A nanobody against a nuclear transport factor 2 family protein

The binder covers a surface where helices, strands and loops meet on its target, a nuclear transport factor 2 family protein from Rhodobacterales. Aromatic and aliphatic side chains lie there alongside a few charged ones. All structures and binding effects here are predictions from computer-generated interfaces, and none is measured.

Target sequence: MTHPLPAPIAGYIEEDNAGGDTARWFAEDAEVRDEGSTHEGREAIATWKRAAHAAYDYRSAVTGVEPGAAEGQLIVTCHVTGSFPGGEVMLRYRFTLDDGLIARLEIAP

Starting nanobody: QVQLVESGGGLVQAGGSLRLSCAASGSKLIINSAGWYRQAPGKQRELVAAIILYGVTKYADSVKGRFTLSRDNAKNTVYLQMNSLKPEDTAVYYCNVYDGRNYWGQGTQVTVSS

The two are predicted to dock like this:
Amino acid sequence: MTHPLPAPIAGYIEEDNAGGDTARWFAEDAEVRDEGSTHEGREAIATWKRAAHAAYDYRSAVTGVEPGAAEGQLIVTCHVTGSFPGGEVMLRYRFTLDDGLIARLEIAP
Amino acid sequence: QVQLVESGGGLVQAGGSLRLSCAASGSKLIINSAGWYRQAPGKQRELVAAIILYGVTKYADSVKGRFTLSRDNAKNTVYLQMNSLKPEDTAVYYCNVYDGRNYWGQGTQVTVSS
């Protein structure tokens, strides 16, 4: 059973791996929540991503896609490799889509 | 010049607890890639716990559920709370910080008696 990866999610992951600007894939008032912070709006999200690219050398590879508990929600599991301690981690990216854009992204192991 | 000051090691009975601290100096808010490794005699240094990308914490399977990694950004310090200690946890514990390159502390001995 395979879930296709919606364009904004695929675009986000491709741009993130390329070290590029990921903010355009998010709704104007979108929210990103990671294990330490919440980032609201495209400007904060762009700042968050620039900080991650400056601090780490990493790449995400999709290993699974499944529906989330809420409507419009997908859970994308990624094998992330990079310059951080241990060199790898499995992360769950919980995306909430609205009107063809990412409205919310929650990142956790 | 990043410098790491480790503390909190010592001798403890099995089932006991210890809290390790690693204070970073010469670096600002870079505890975003910090962690702990350990090395027992005759063994290779292994990852114990680390704060990695997006504030995620990674743990070795052997310590998951018993050890908790945390940080205090205001003090530029990372902590390792070690509960339910076992003799197998006996090792020198090293703080590690990555900021363009790897920095290591001197190590602190943890000895867990049976």

Numbering runs sequentially along each chain and follows no antibody scheme. Every substitution is in the binder, and each design is compared with the baseline, the best design so far.

Design 1. What does Ile52Ser/Val56Phe do to CDR2? Ile52 rests against the target's Phe84, Pro85 and Val89, and Val56 against its Glu35, Leu91 and Pro109. Result: The design ranks far lower, and no reliable binding arrangement emerges. Serine may strip away nonpolar contact, or phenylalanine may crowd its neighbors; the two effects cannot be separated.

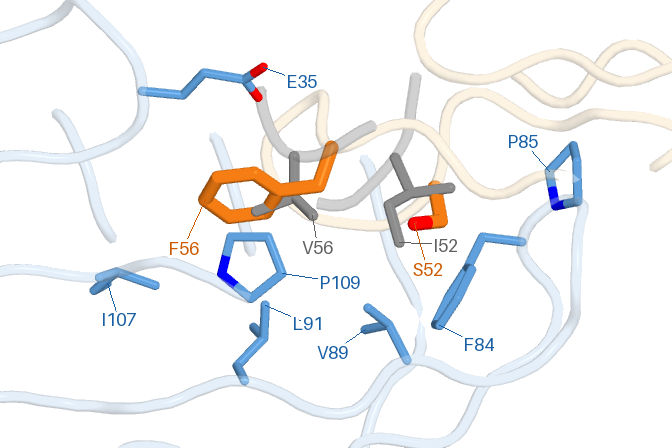
Ile52Ser/Val56Phe near target Phe84, Pro85, Leu91 and Pro109, with old side chains gray, new ones orange and target residues blue. These views use one predicted model apiece and draw its polar contacts as dashes; the discussion ignores those that don't recur across predictions.

Design 2. How does Thr57Ile/Tyr98Leu fare? Thr57 in CDR2 has no lasting target contact, while Tyr98 in CDR3 leans on the target's Ser83. Result: The pair is expected to enhance affinity and becomes the baseline. Leu98 meets the target's Tyr56, which also gains a backbone hydrogen bond involving binder Ser33. Leucine may fit better beside that ring, although Ile57, still out of contact, could contribute indirectly.

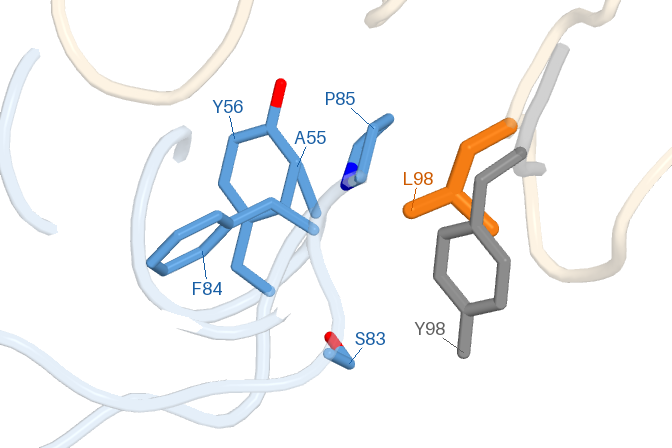
Tyr98Leu beside target Tyr56, Ser83, Phe84 and Pro85.

Design 3. What follows from Tyr54Ser/Gly55Tyr in CDR2? Tyr54 lies among the target's Asp34, Trp48, Leu91 and Ile107, hydrogen bonds to its Lys49, and pairs backbones with its Glu35. Gly55 only grazes that glutamate. Result: Predicted affinity falls sharply, with no dependable pose. A ring one position along apparently cannot stand in for Tyr54, and losing glycine may also strain the loop.

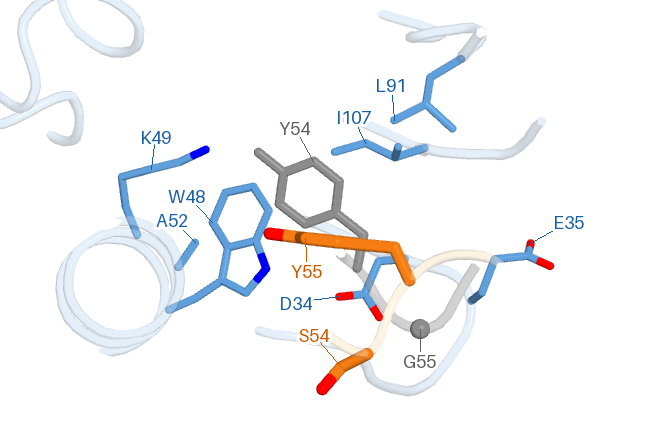
Tyr54Ser/Gly55Tyr overlaid on the baseline pose, near target Asp34, Glu35, Trp48 and Lys49.

Design 4. What happens with Lys58Ile alone? This CDR2 lysine touches the target's Gly86 and hydrogen bonds to the backbone of its Glu88. Result: It ranks higher and is carried forward. Ile58 gives up the hydrogen bond and only brushes the target's Pro85, Gly86 and Val89. Such light contact hardly explains the gain, though an uncharged, strand-favoring residue may suit this edge of the interface.

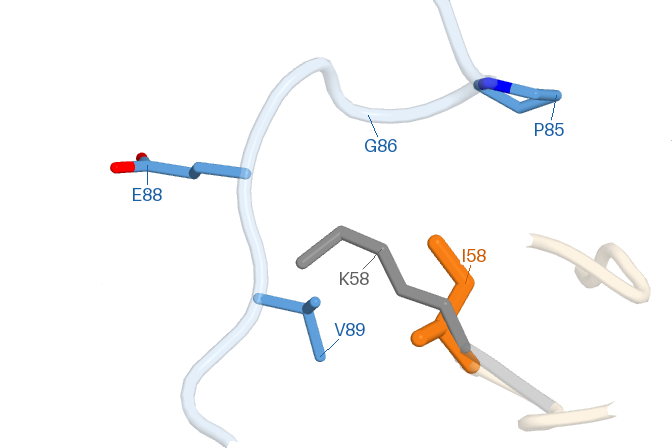
Lys58Ile beside target Pro85, Gly86, Glu88 and Val89.

Design 5. Where does Ala50Pro/Ile58Gly/Leu98Asn lead? Ala50 in CDR2 sits against the target's Pro85. Ile58 skims the same loop, as does Leu98 in this baseline. Result: A large loss of affinity is expected. The binder shifts, and although Pro50 keeps the Pro85 contact, Gly58 and Asn98 hold none. Binder Ser33 also loses the target's Tyr56 and Pro85. Proline and glycine may unsettle the binder's strands, while asparagine removes nonpolar surface.

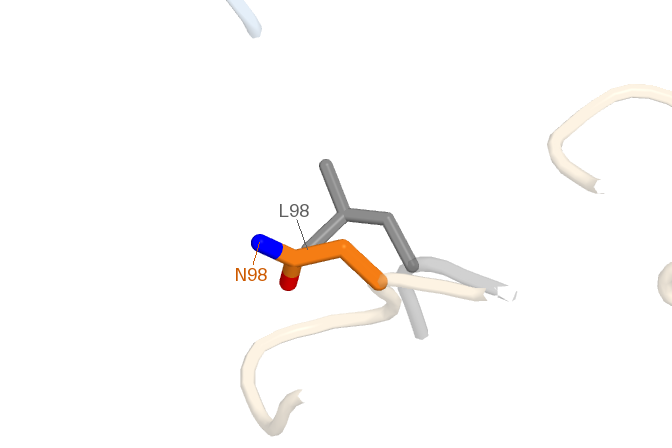
Leu98Asn with the earlier binder overlaid on the new pose and no target residue near enough to draw.

Design 6. What does Ile31Trp do in CDR1? Ile31 makes only glancing contact with the target's Ala55 and Tyr56. Result: The ranking is essentially unchanged, and the baseline stays. Trp31 reaches the target's helical Ala51, but a large ring against so small a side chain probably buries too little to matter.

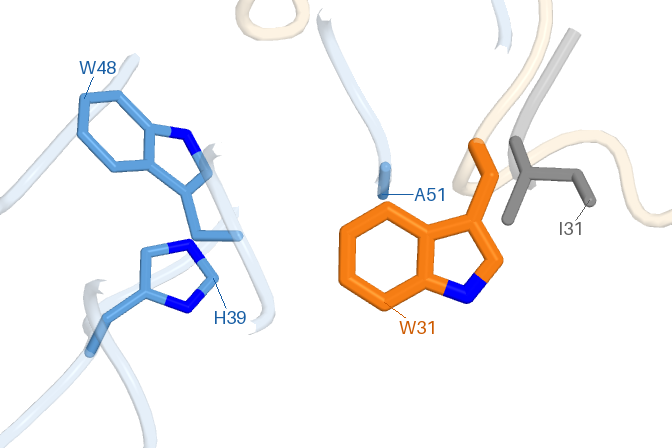
Ile31Trp near target His39, Trp48 and Ala51.

Design 7. How does CDR2 respond to Leu53Ile/Val56Thr/Ile58Val? Leu53 contacts the target's Tyr56, Tyr58 and Phe84, Val56 meets its Leu91 and Pro109, and Ile58 lightly touches its Pro85, Gly86 and Val89. Result: This combination ranks much lower. Ile53 and Thr56 keep the same partners, and Val58 grazes only Val89, so the contacts reveal little. Threonine's hydroxyl may be costly between nonpolar neighbors, but it is not tested alone.

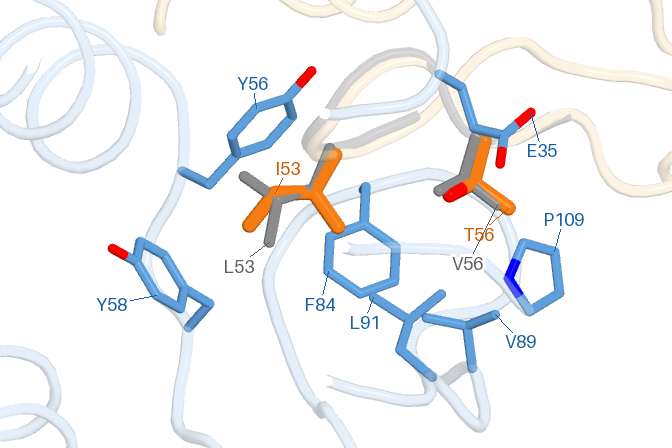
Leu53Ile/Val56Thr among target Tyr56, Tyr58, Phe84, Leu91 and Pro109.

Design 8. What about Lys28Ile/Ser33Val/Leu53Ile? In CDR1, Lys28 has no steady partner, while Ser33 touches the target's Tyr56 and Pro85 and makes a backbone hydrogen bond with that tyrosine. Leu53 lies against the target's Tyr56, Tyr58 and Phe84. Result: The design ranks higher, and all three substitutions join the baseline.  Val33 trades the hydrogen bond for contact with the target's Phe84, Ile53 keeps leucine's partners, and Ile28 stays out of contact. Binder Tyr54 gains the target's Tyr93 but loses a hydrogen bond to its Tyr58, and binder Gly100 pairs backbones with the target's Ala55. Fuller nonpolar packing around the target's rings is a plausible cause, though no single substitution can be credited.

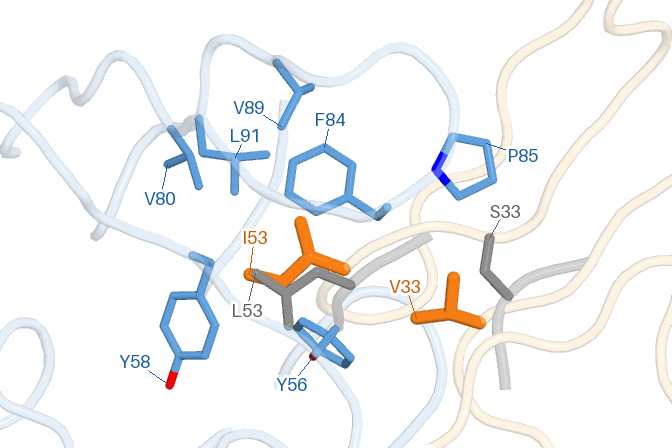
Leu53Ile/Ser33Val beside target Tyr56, Tyr58, Phe84 and Pro85.

Design 9. What comes of Ile31Thr/Val33Pro/Val56Ile? Ile31 now has no regular contact, Val33 sits against the target's Tyr56, Phe84 and Pro85, and Val56 touches its Pro109. Result: These changes are expected to reduce affinity greatly. Ile56 adds the target's Glu35 and Leu91, and Thr31 remains unengaged. Pro33 loses Phe84, however, and the bond from binder Gly100 to target Ala55 disappears. Proline may distort CDR1, outweighing extra contact elsewhere.

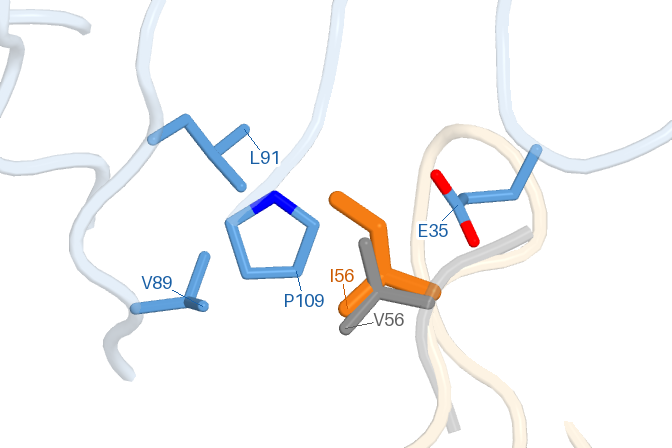
Val56Ile near target Glu35, Val89, Leu91 and Pro109.

Design 10. How does Val33Ser/Ile53Leu/Leu98Tyr, a return to three starting residues, compare? Val33 and Ile53 share the target's Tyr56 and Phe84, while Leu98 contacts its Tyr56 and Ser83. Result: It ranks well below the baseline. Ser33 and Leu53 both lose Phe84, and Tyr98 merely brushes the target's Ala55. Hydrogen bonds return from binder Asn32 and Tyr54 to the target's Tyr56 and Tyr58, respectively, but apparently do not repay the lost packing.

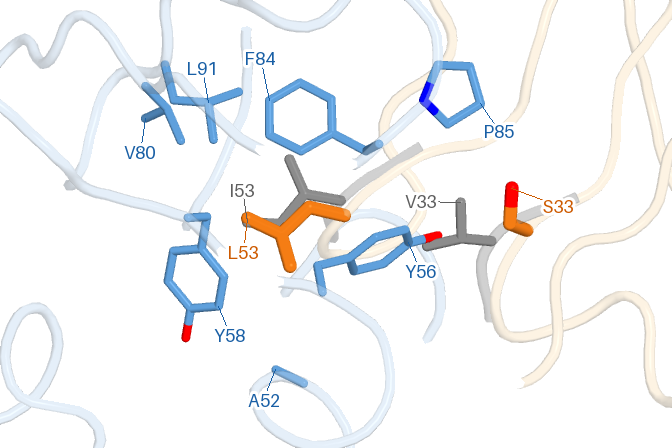
Ile53Leu/Val33Ser near target Tyr56, Tyr58, Phe84 and Pro85.

Design 11. What is the effect of Tyr54Asn/Val56Ser? Tyr54 contacts the target's Asp34, Trp48, Leu91, Tyr93 and Ile107, with hydrogen bonds to its Glu35 and Lys49. Val56 rests on the target's Pro109. Result: The ranking drops steeply, and the binder cannot be placed with confidence. Both new side chains can hydrogen bond, but they are probably too small and polar for this largely hydrophobic site.

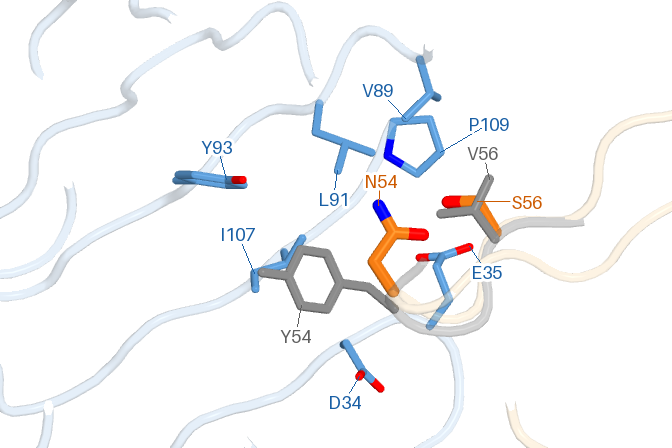
Tyr54Asn/Val56Ser overlaid on the baseline pose, near target Glu35, Leu91, Tyr93, Ile107 and Pro109.

Design 12. What does Leu98Ile, a swap between isomers, do? Leu98 bridges the target's Tyr56 and Ser83. Result: This substitution alone is expected to reduce affinity severely. Ile98 loses both partners and just grazes the target's Pro85, while binder Tyr54 loses the target's Tyr93. Isoleucine branches closer to the backbone, so shape seems to matter here beyond hydrophobicity.

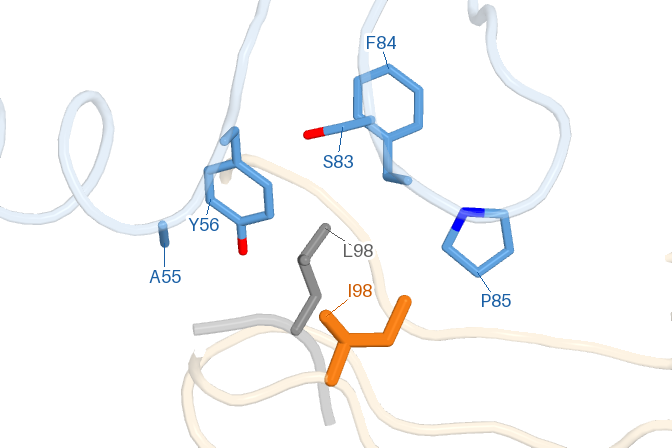
Leu98Ile beside target Tyr56, Ser83 and Pro85.

Design 13. How does Val33Ser/Leu98Tyr fare with Ile53 left in place? Val33 and Leu98 both touch the target's Tyr56, with valine also reaching its Phe84 and Pro85, and leucine its Ser83. Result: The pair ranks far lower. Ser33 keeps only Tyr56, Tyr98 settles on the target's Ala55, and binder Gly100 loses its bond to that alanine. Design 10 therefore did not need Ile53Leu to fall, and weaker packing at binder positions 33 and 98 may account for both outcomes.

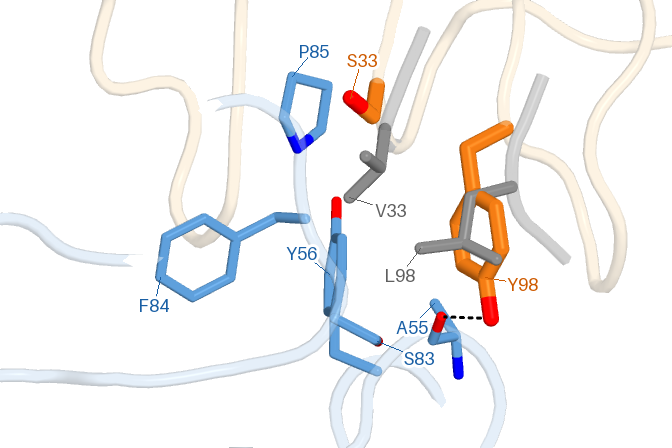
Val33Ser/Leu98Tyr near target Ala55, Tyr56, Ser83 and Pro85.

Design 14. What happens with Ile31Thr/Val33Pro/Leu98Tyr? Ile31 has no stable partner, Val33 meets the target's Tyr56, Phe84 and Pro85, and Leu98 meets its Tyr56 and Ser83. Result: Much weaker binding is predicted. Pro33 loses Pro85, while Thr31 and Tyr98 only skim the target's Ala55 and Ser83, respectively. Binder Ile53 loses the target's Phe84, and Gly100 its backbone bond. The hydrophobic cluster appears to loosen, despite a new backbone hydrogen bond between binder Ile52 and target Tyr56.

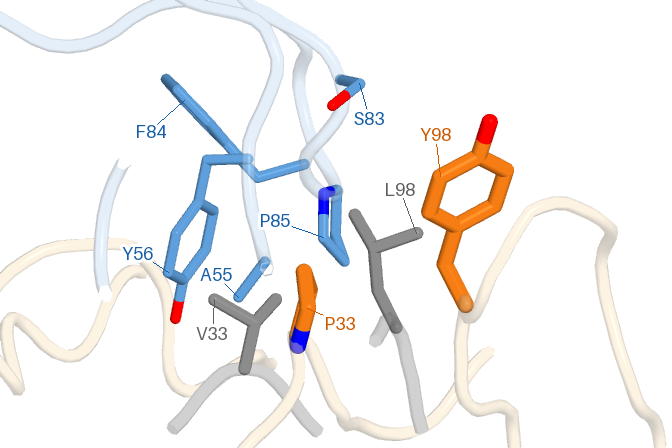
Val33Pro/Leu98Tyr beside target Tyr56, Ser83, Phe84 and Pro85.

Design 15. Where does Ala50Trp/Tyr54Leu leave the binder? Ala50 touches the target's Pro85, and Tyr54 occupies the site around its Trp48, Leu91 and Ile107 while hydrogen bonding to its Lys49. Result: The design ranks far beneath the baseline, with no convincing pose. Leucine lacks tyrosine's reach and hydroxyl, and tryptophan may not fit where alanine sat. Either could be responsible.

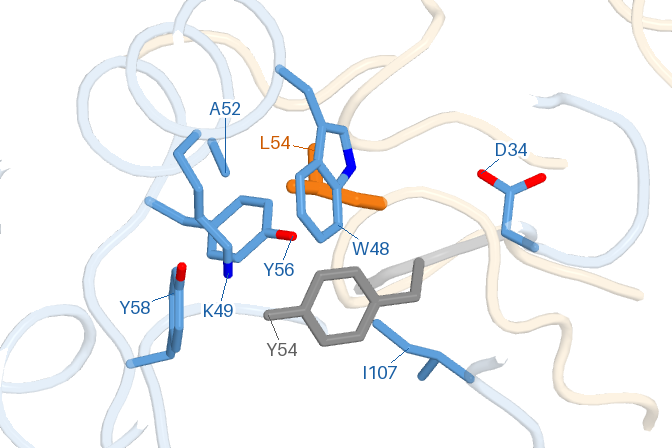
Tyr54Leu near target Asp34, Trp48, Lys49 and Ile107.

Design 16. What does Asn96Gly/Gly100Asp do to CDR3? Asn96 lightly touches the target's Pro85, and Gly100 makes a backbone hydrogen bond with its Ala55. Result: Expected affinity declines heavily. Neither new residue holds a contact, and binder Val33 loses the target's Phe84 and Pro85. Removing one glycine and introducing another may reshape the loop, and aspartate's charge could add to the cost.

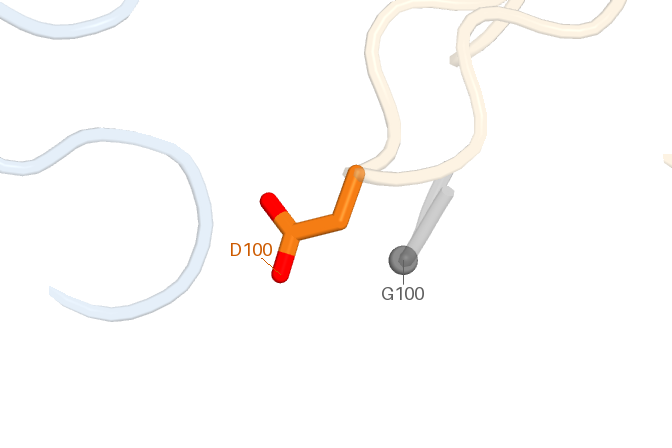
Gly100Asp with the earlier binder overlaid on the new pose and no target residue near enough to draw.

Design 17. How does Ile53His fare? Ile53 nestles among the target's Tyr56, Tyr58 and Phe84. Result: The single change ranks far lower and yields no trustworthy pose. Histidine's flat, polar ring probably suits this hydrophobic hollow poorly, whereas both leucine and isoleucine can pack there.

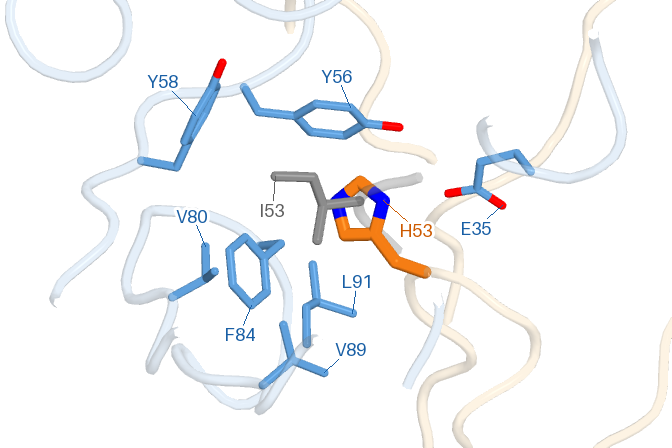
Ile53His among target Tyr56, Tyr58, Val80 and Phe84.

The best overall is design 8, which carries Lys28Ile/Ser33Val/Leu53Ile/Thr57Ile/Lys58Ile/Tyr98Leu. It ranks far higher than the start, and its interface is predicted with confidence.

Final nanobody: QVQLVESGGGLVQAGGSLRLSCAASGSILIINVAGWYRQAPGKQRELVAAIIIYGVIIYADSVKGRFTLSRDNAKNTVYLQMNSLKPEDTAVYYCNVLDGRNYWGQGTQVTVSS

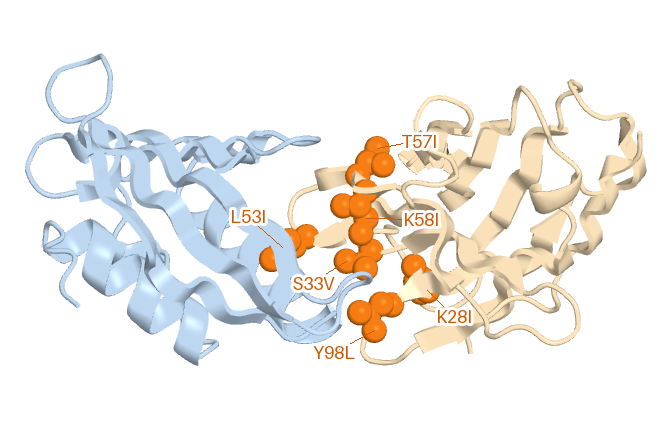
The final complex, with the target pale blue, the binder pale orange and side chains that differ from the start shown as orange spheres.

The predictions favor a binder that fills two neighboring hydrophobic regions. Around the target's Tyr56, Tyr58, Phe84 and Pro85, they favor aliphatic side chains: Val33, Ile52, Ile53 and Leu98, with small Ala50 and framework Leu47 against the proline. Around the target's Trp48, Leu91, Tyr93 and Ile107, they favor binder Tyr54, which combines aromatic packing with hydrogen bonds to the target's Lys49 and Glu35 backbone. Every design replacing this tyrosine loses its pose, though each carries another substitution too.

At the margins, the favored binder keeps Val56 against the target's Pro109, Gly100 beside the target's Ala55, and isoleucine in place of lysine at position 58. Single substitutions argue against histidine at binder position 53 and isoleucine at 98, and show no benefit from tryptophan at 31. Less directly, the combinations argue against proline at 33 or 50 and small polar residues at 52, 54 or 56. On this surface, well-fitted nonpolar side chains are predicted to count for more than additional hydrogen bonds.